The target is guanine nucleotide-releasing factor 2 (C3G) from Drosophila melanogaster.

Target sequence: KSLEIAEQMTLLDAELFTKIEIPEVLLFAKDQCEEKSPNLNKFTEHFNKMSYWARSKILRLQDAKEREKHVNKFIKIMKHLRKMNNYNSYLALLSALDSGPIRRLEWQKGITEEVRSFCALIDSSSSFRAYRQALAETNPPCIPYIGLILQDLTFVHVGNQDYLSKGVINFSKRWQQYNIIDNMKRFKKCAYPFRRNERIIRFFDNFKDFMGEEEMWQISEKIKPR

Starting minibinder sequence: SEAEFAKLVLKFLLEVAKLIIRWARAYAEKGDLEDAIEVLEHAIEWAKMALEIAEKALEELGDPEAKELIREAEELIKEAEKLIEELKREKEK

Computed backbone of the complex, before any changes:
Amino acid sequence: KSLEIAEQMTLLDAELFTKIEIPEVLLFAKDQCEEKSPNLNKFTEHFNKMSYWARSKILRLQDAKEREKHVNKFIKIMKHLRKMNNYNSYLALLSALDSGPIRRLEWQKGITEEVRSFCALIDSSSSFRAYRQALAETNPPCIPYIGLILQDLTFVHVGNQDYLSKGVINFSKRWQQYNIIDNMKRFKKCAYPFRRNERIIRFFDNFKDFMGEEEMWQISEKIKPR
Amino acid sequence: SEAEFAKLVLKFLLEVAKLIIRWARAYAEKGDLEDAIEVLEHAIEWAKMALEIAEKALEELGDPEAKELIREAEELIKEAEKLIEELKREKEK
């Protein structure tokens, strides 16, 4: 069941990812204007919905054993997502398991160790070195982490002038933009070979039962008082 | 080669400008005239950069392909400017 769930999450992610237009990504990195990046917005909103859904599903359970069962199920799904190169949903679920309200509940040592090992992939302290290495070795199909693509394009824009001096175009800036976009296009071309299950897809498309951040902290503190 | 690098960047800039113009037309069809005008200014920015690169490539390298890319950039700028003027007149109604 975990494999089928991961496959359907990946089909939905791929559908949203392939709709993102190149100008949306470039203009967002320049202007930070969400009104001009509607397909990008839908993709990033889906990432956030997935993460908050996972957090809410865990925190709503009163029984500690049931919470552990659900966390272990999410871990199984994440392992499948990693194998099929869906880094985006993998990170959405990881951000849920590593979130403050969830992390502080002090899980069984095996769970804590697995989450820590998953976090090594996205360790930001080395400019996402582990992730970049993994991505470089990845063949399509793949859904990359869009947040890093946006971050890289933003750094290129902020860190580089359009002109080096009067009449001298900064070719390096445009070459860097080209390379980031070319690599993204490589992953947009290739489809996943999974069969669509409309019942599962509709579940992820229609869910709206999210807790807010303050509510999550209140429940977390109720489960484990300070 | 350096000449092939420059051509890839030039073609990339023109591709982006073309895509933005297509977007602007989609905004205009929905009645979002202000948004359409705003994104067209971006298309002009990208096409002008491509024009500058192509002009330097022709001047410094004598690359005959640069002449066609200059013409393409000029056509995109003219197309975007014409569309901006049309949309401004429509907005004034």

Nothing here is measured; every structure and every effect on binding is a model's prediction.

The binder's Tyr27 grazes target Glu35 and Lys36, and its Ile53 rests on target Ile169. Does p.Tyr27Gln + p.Ile53Trp leave predicted binding better or worse than the starting baseline?

Prediction: Neither; binding looks about equal, and the baseline stays. The new side chains cannot be placed reliably, so contacts offer no explanation.

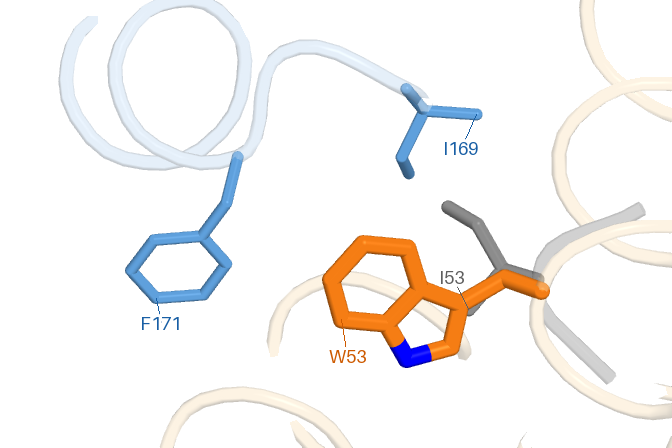
The change p.Ile53Trp, with the old side chain gray, the new one orange, and target Ile169 and Phe171 blue. Dashes in these pictures mark polar contacts in a single prediction; the description keeps to bonds found in a majority of the models.

On the binder's second helix, Val39 touches target Lys36, while Met49 meets target Tyr163, Ile169 and Arg174. Could you tell me whether p.Val39Asp + p.Met49Lys improves predicted affinity?

Prediction: No, affinity drops, and we keep the baseline. This candidate's pose is uncertain. Putting charges at two nonpolar contacts may be costly, but neither change can be blamed alone.

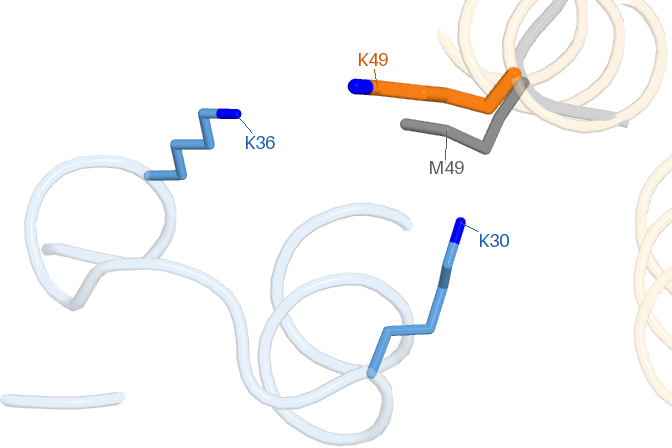
The change p.Met49Lys with target Lys30 and Lys36, the old binder overlaid on the new pose.

Binder Asp35 forms a salt bridge with target Lys36, and binder Met49 still lies against target Tyr163, Ile169 and Arg174. Your verdict on p.Asp35Ser + p.Met49Ile?

Prediction: Beneficial, and both changes enter the baseline. Ser35 only brushes Lys36, while Ile49 rests on Ile169. A compact hydrophobic residue may suit position 49, though the contacts do not explain the gain or show which change supplies it.

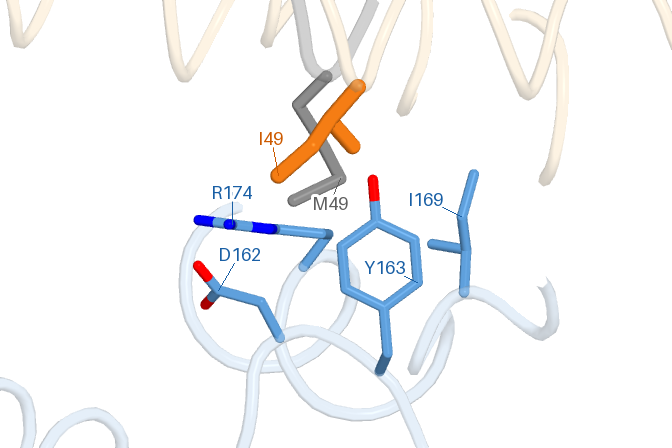
The change p.Met49Ile beside target Asp162, Tyr163, Ile169 and Arg174.

Val9, on the binder's first helix, nestles against target Phe171, Arg174 and Trp175. Tell me, is modelled binding better or worse with p.Val9Trp?

Prediction: Far worse, so Val9 stays. No trustworthy pose emerges for the tryptophan. Its double ring is plausibly too large for the space that valine occupies.

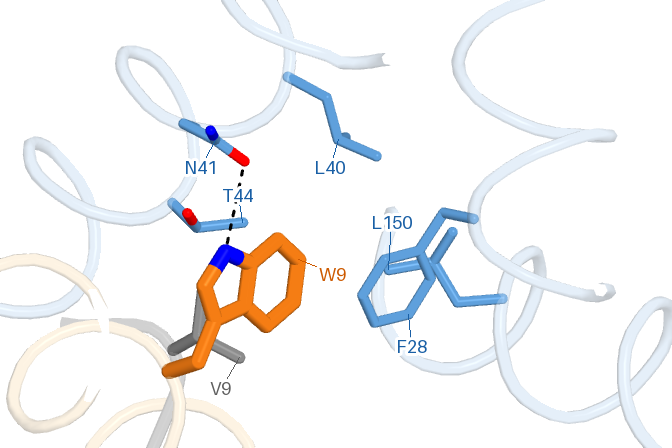
The change p.Val9Trp with target Phe28, Leu40, Asn41, Thr44 and Leu150, the old binder overlaid on the new pose.

Binder Leu19 leans on target Ile22 and Pro23. Would you expect p.Leu19Phe to improve affinity?

Prediction: No, affinity is steady, and the baseline holds. Phe19 keeps both partners and adds target Glu21. Elsewhere some contacts form and others disappear, including that of binder Leu13 with target Arg174, so gains and losses may cancel.

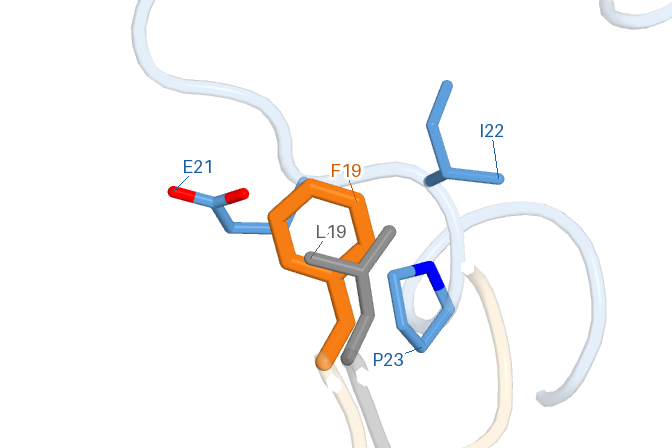
The change p.Leu19Phe beside target Glu21, Ile22 and Pro23.

Return to binder Val9, set against target Phe171, Arg174 and Trp175. What is the verdict on p.Val9Ile?

Prediction: Highly beneficial, and this candidate becomes the baseline. Ile9 touches the same residues, and its extra carbon probably fills the space more snugly without tryptophan's bulk. Farther off, binder Tyr27 gains a hydrogen bond to the backbone of target Lys36, while binder Val39 and Ile53 reach target Leu27 and Phe171, respectively. A small adjustment may thus help seat both helices.

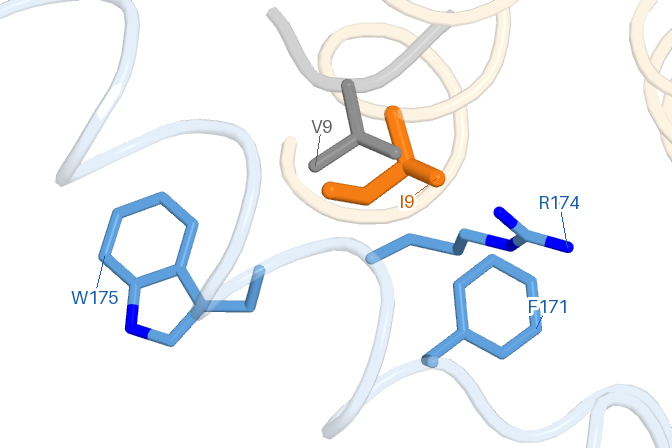
The change p.Val9Ile among target Phe171, Arg174 and Trp175.

Binder Val16 contacts target Leu26 from the first helix. Does p.Val16Met make computed binding stronger or weaker?

Prediction: Neither; it looks about equal, and the change is set aside. Met16 extends to target Ile22 and Ile181 as well as Leu26. However, binder Glu38 and Val39 lose their packing against target Lys36, and binder His42 loses its hydrogen bond to target Asp31, perhaps offsetting the longer reach.

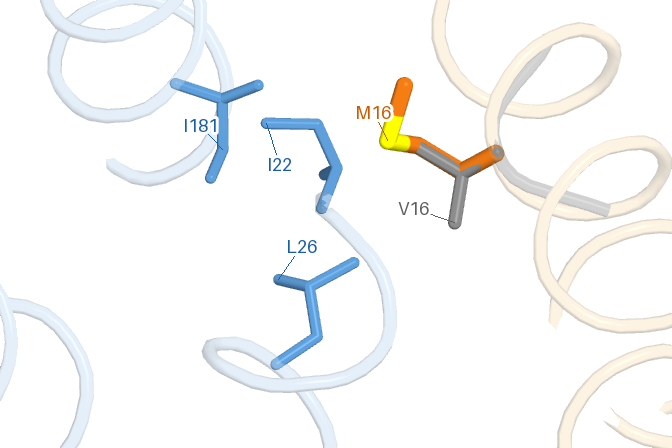
The change p.Val16Met with target Ile22, Leu26 and Ile181.

Binder Val16 still touches target Leu26. Binder Trp23 lies across target Glu21, Pro23, Glu24 and Pro38 and hydrogen-bonds to the backbone of Lys36. Can you say whether p.Val16Ile + p.Trp23Tyr raises predicted affinity?

Prediction: Yes, slightly, and both changes carry forward. Ile16 stays on Leu26, while Tyr23 keeps the hydrogen bond and all those neighbors except Pro38. The fit may be a little closer, but we cannot assign that to either change.

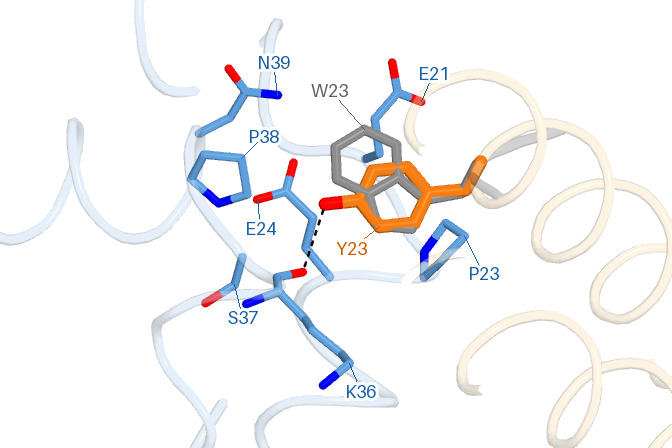
The change p.Trp23Tyr with nearby target residues, including Glu21, Pro23, Glu24, Lys36 and Pro38.

Binder Val39 now sits against target Leu27 and Lys36. How would you judge p.Val39Phe?

Prediction: Neutral, leaving the baseline as it is. Phe39 has the same partners, but binder Tyr27 and Lys56 lose hydrogen bonds to the target backbone, and binder Glu38 stops packing against Lys36. The rigid ring may fit only at its neighbors' expense.

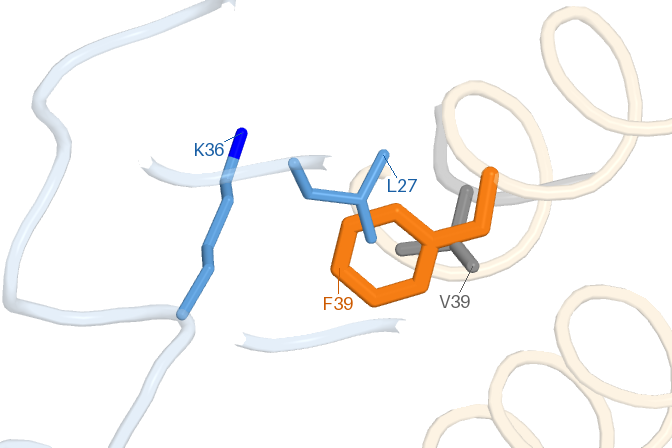
The change p.Val39Phe beside target Leu27 and Lys36.

Leu8, on the binder's first helix, meets the target's aromatic Trp175 and Tyr178. Should we expect better or worse binding from p.Leu8Tyr?

Prediction: Much worse, so Leu8 remains. Tyr8 makes no lasting contact with the target, and binder Trp46 parts from target Gln177, although binder Glu52 picks up target Ile169. Tyrosine's long, polar-tipped ring probably cannot settle where leucine does, even among aromatic neighbors.

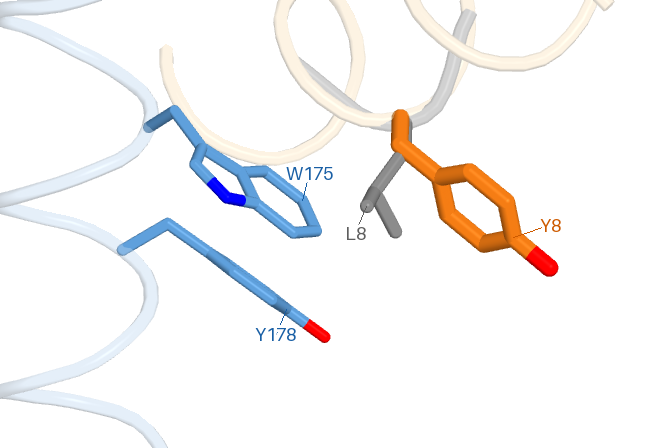
The change p.Leu8Tyr with target Trp175 and Tyr178.

Consider binder Val39 again, next to target Leu27 and Lys36. Would you tell me whether p.Val39Met improves modelled affinity?

Prediction: Yes, affinity improves, giving a new baseline. Met39 keeps both partners, and binder Tyr23 gains packing against Lys36 as binder Glu38 loses it. Flexible methionine likely molds to the leucine and the lysine's hydrocarbon stem better than short valine or stiff phenylalanine.

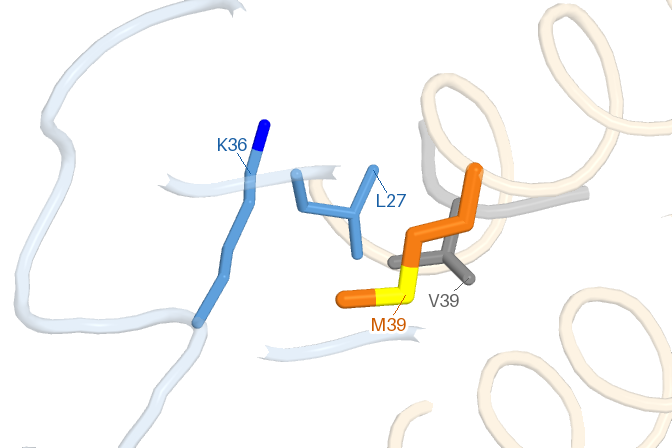
The change p.Val39Met beside target Leu27 and Lys36.

Binder Ile20 touches target Pro23, and binder His42 lies against target Leu27 and Lys30. Your verdict on p.Ile20Phe + p.His42Trp?

Prediction: Detrimental, and neither is kept. Both rings retain the old contacts and reach target Leu26, Phe20 adds Leu27, and binder Arg22 forms a salt bridge with target Glu21. Yet binder Ala6, Leu19 and Tyr23 lose target Phe171, Ile22 and Glu24, respectively. Two larger rings on one patch may crowd the rest out of position.

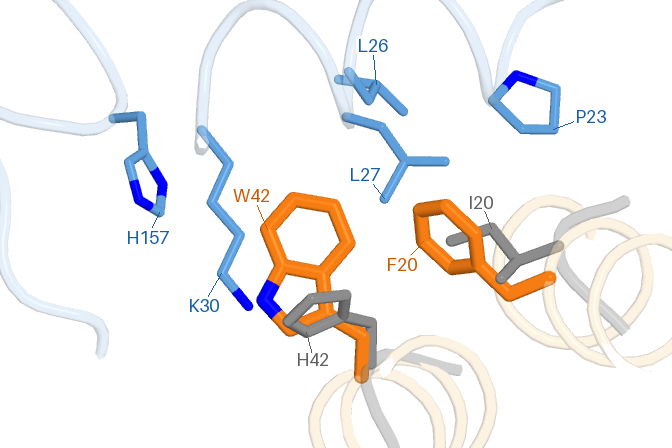
The changes p.Ile20Phe + p.His42Trp with target Pro23, Leu26, Leu27, Lys30 and His157.

Binder Leu8 rests on target Trp175 and Tyr178, and binder Leu13 on target Arg174. Is predicted binding better or worse after p.Leu8Val + p.Leu13Gln?

Prediction: Worse, and the baseline stands. Val8 keeps its partners, but Gln13 hardly reaches Arg174. Amid other gains and losses, binder Phe5 lets go of target Phe171. Shortening one leucine and making the other polar probably thins the hydrophobic packing, though their effects cannot be separated.

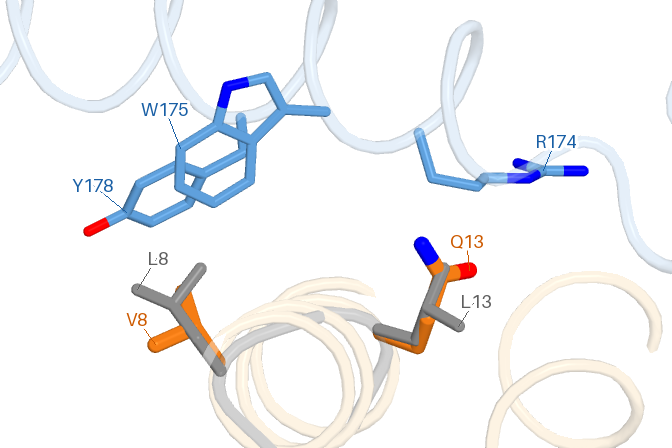
The changes p.Leu8Val + p.Leu13Gln with target Arg174, Trp175 and Tyr178.

Binder Phe5 contacts target Phe171 and Trp175, while binder Glu45 makes a salt bridge to target Lys30. Do you think p.Phe5Val + p.Glu45Asp improves computed affinity?

Prediction: No, affinity is steady, and the baseline is unchanged. Val5 retains only Trp175, and Asp45 finds no stable partner. Binder Ala6 also loses Phe171, and binder Lys56 its hydrogen bond to target Gly167. The contacts do not explain why these losses are tolerated.

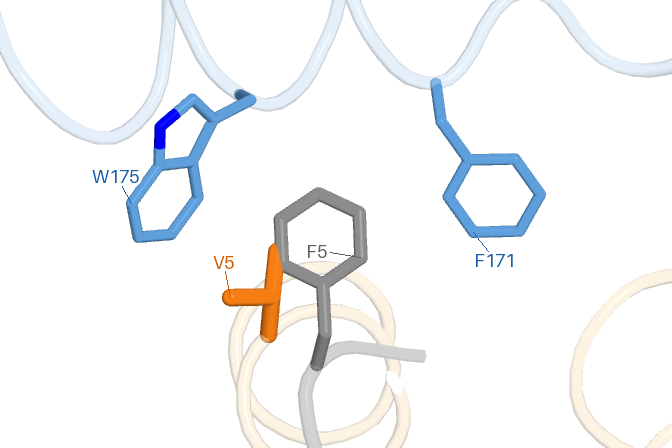
The change p.Phe5Val beside target Phe171 and Trp175.

The best candidate overall carries p.Val9Ile + p.Val16Ile + p.Trp23Tyr + p.Asp35Ser + p.Val39Met + p.Met49Ile. It is predicted to bind far better than the start, with a confidently modelled interface.

Its sequence: SEAEFAKLILKFLLEIAKLIIRYARAYAEKGDLESAIEMLEHAIEWAKIALEIAEKALEELGDPEAKELIREAEELIKEAEKLIEELKREKEK

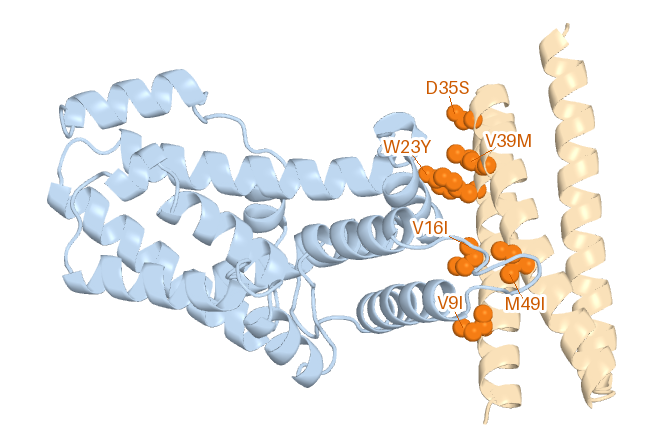
The whole final complex, with the target pale blue, the binder pale orange, and side chains that differ from the start as orange spheres.

So what does this target want? The predictions favor two helices presenting closely fitted nonpolar side chains. The clearest preferences are isoleucine at binder position 9, against target Phe171, Arg174 and Trp175; leucine at 8, against target Trp175 and Tyr178; and methionine at 39, against target Leu27 and Lys36. Binder Ile16, Tyr23, Ser35 and Ile49 are favored only as members of pairs. Binder Phe12 and Trp46 add packing, and Glu15 and Glu38 add salt bridges, but their importance is untested.

The predictions argue most strongly against tryptophan at 9 and tyrosine at 8. They also disfavor charging 39 and 49 together, enlarging 20 and 42 together, and combining a shorter 8 with a polar 13. Extra contacts alone bring no assured gain: the favored side chain seems to be one that fills its own space while leaving its neighbors seated.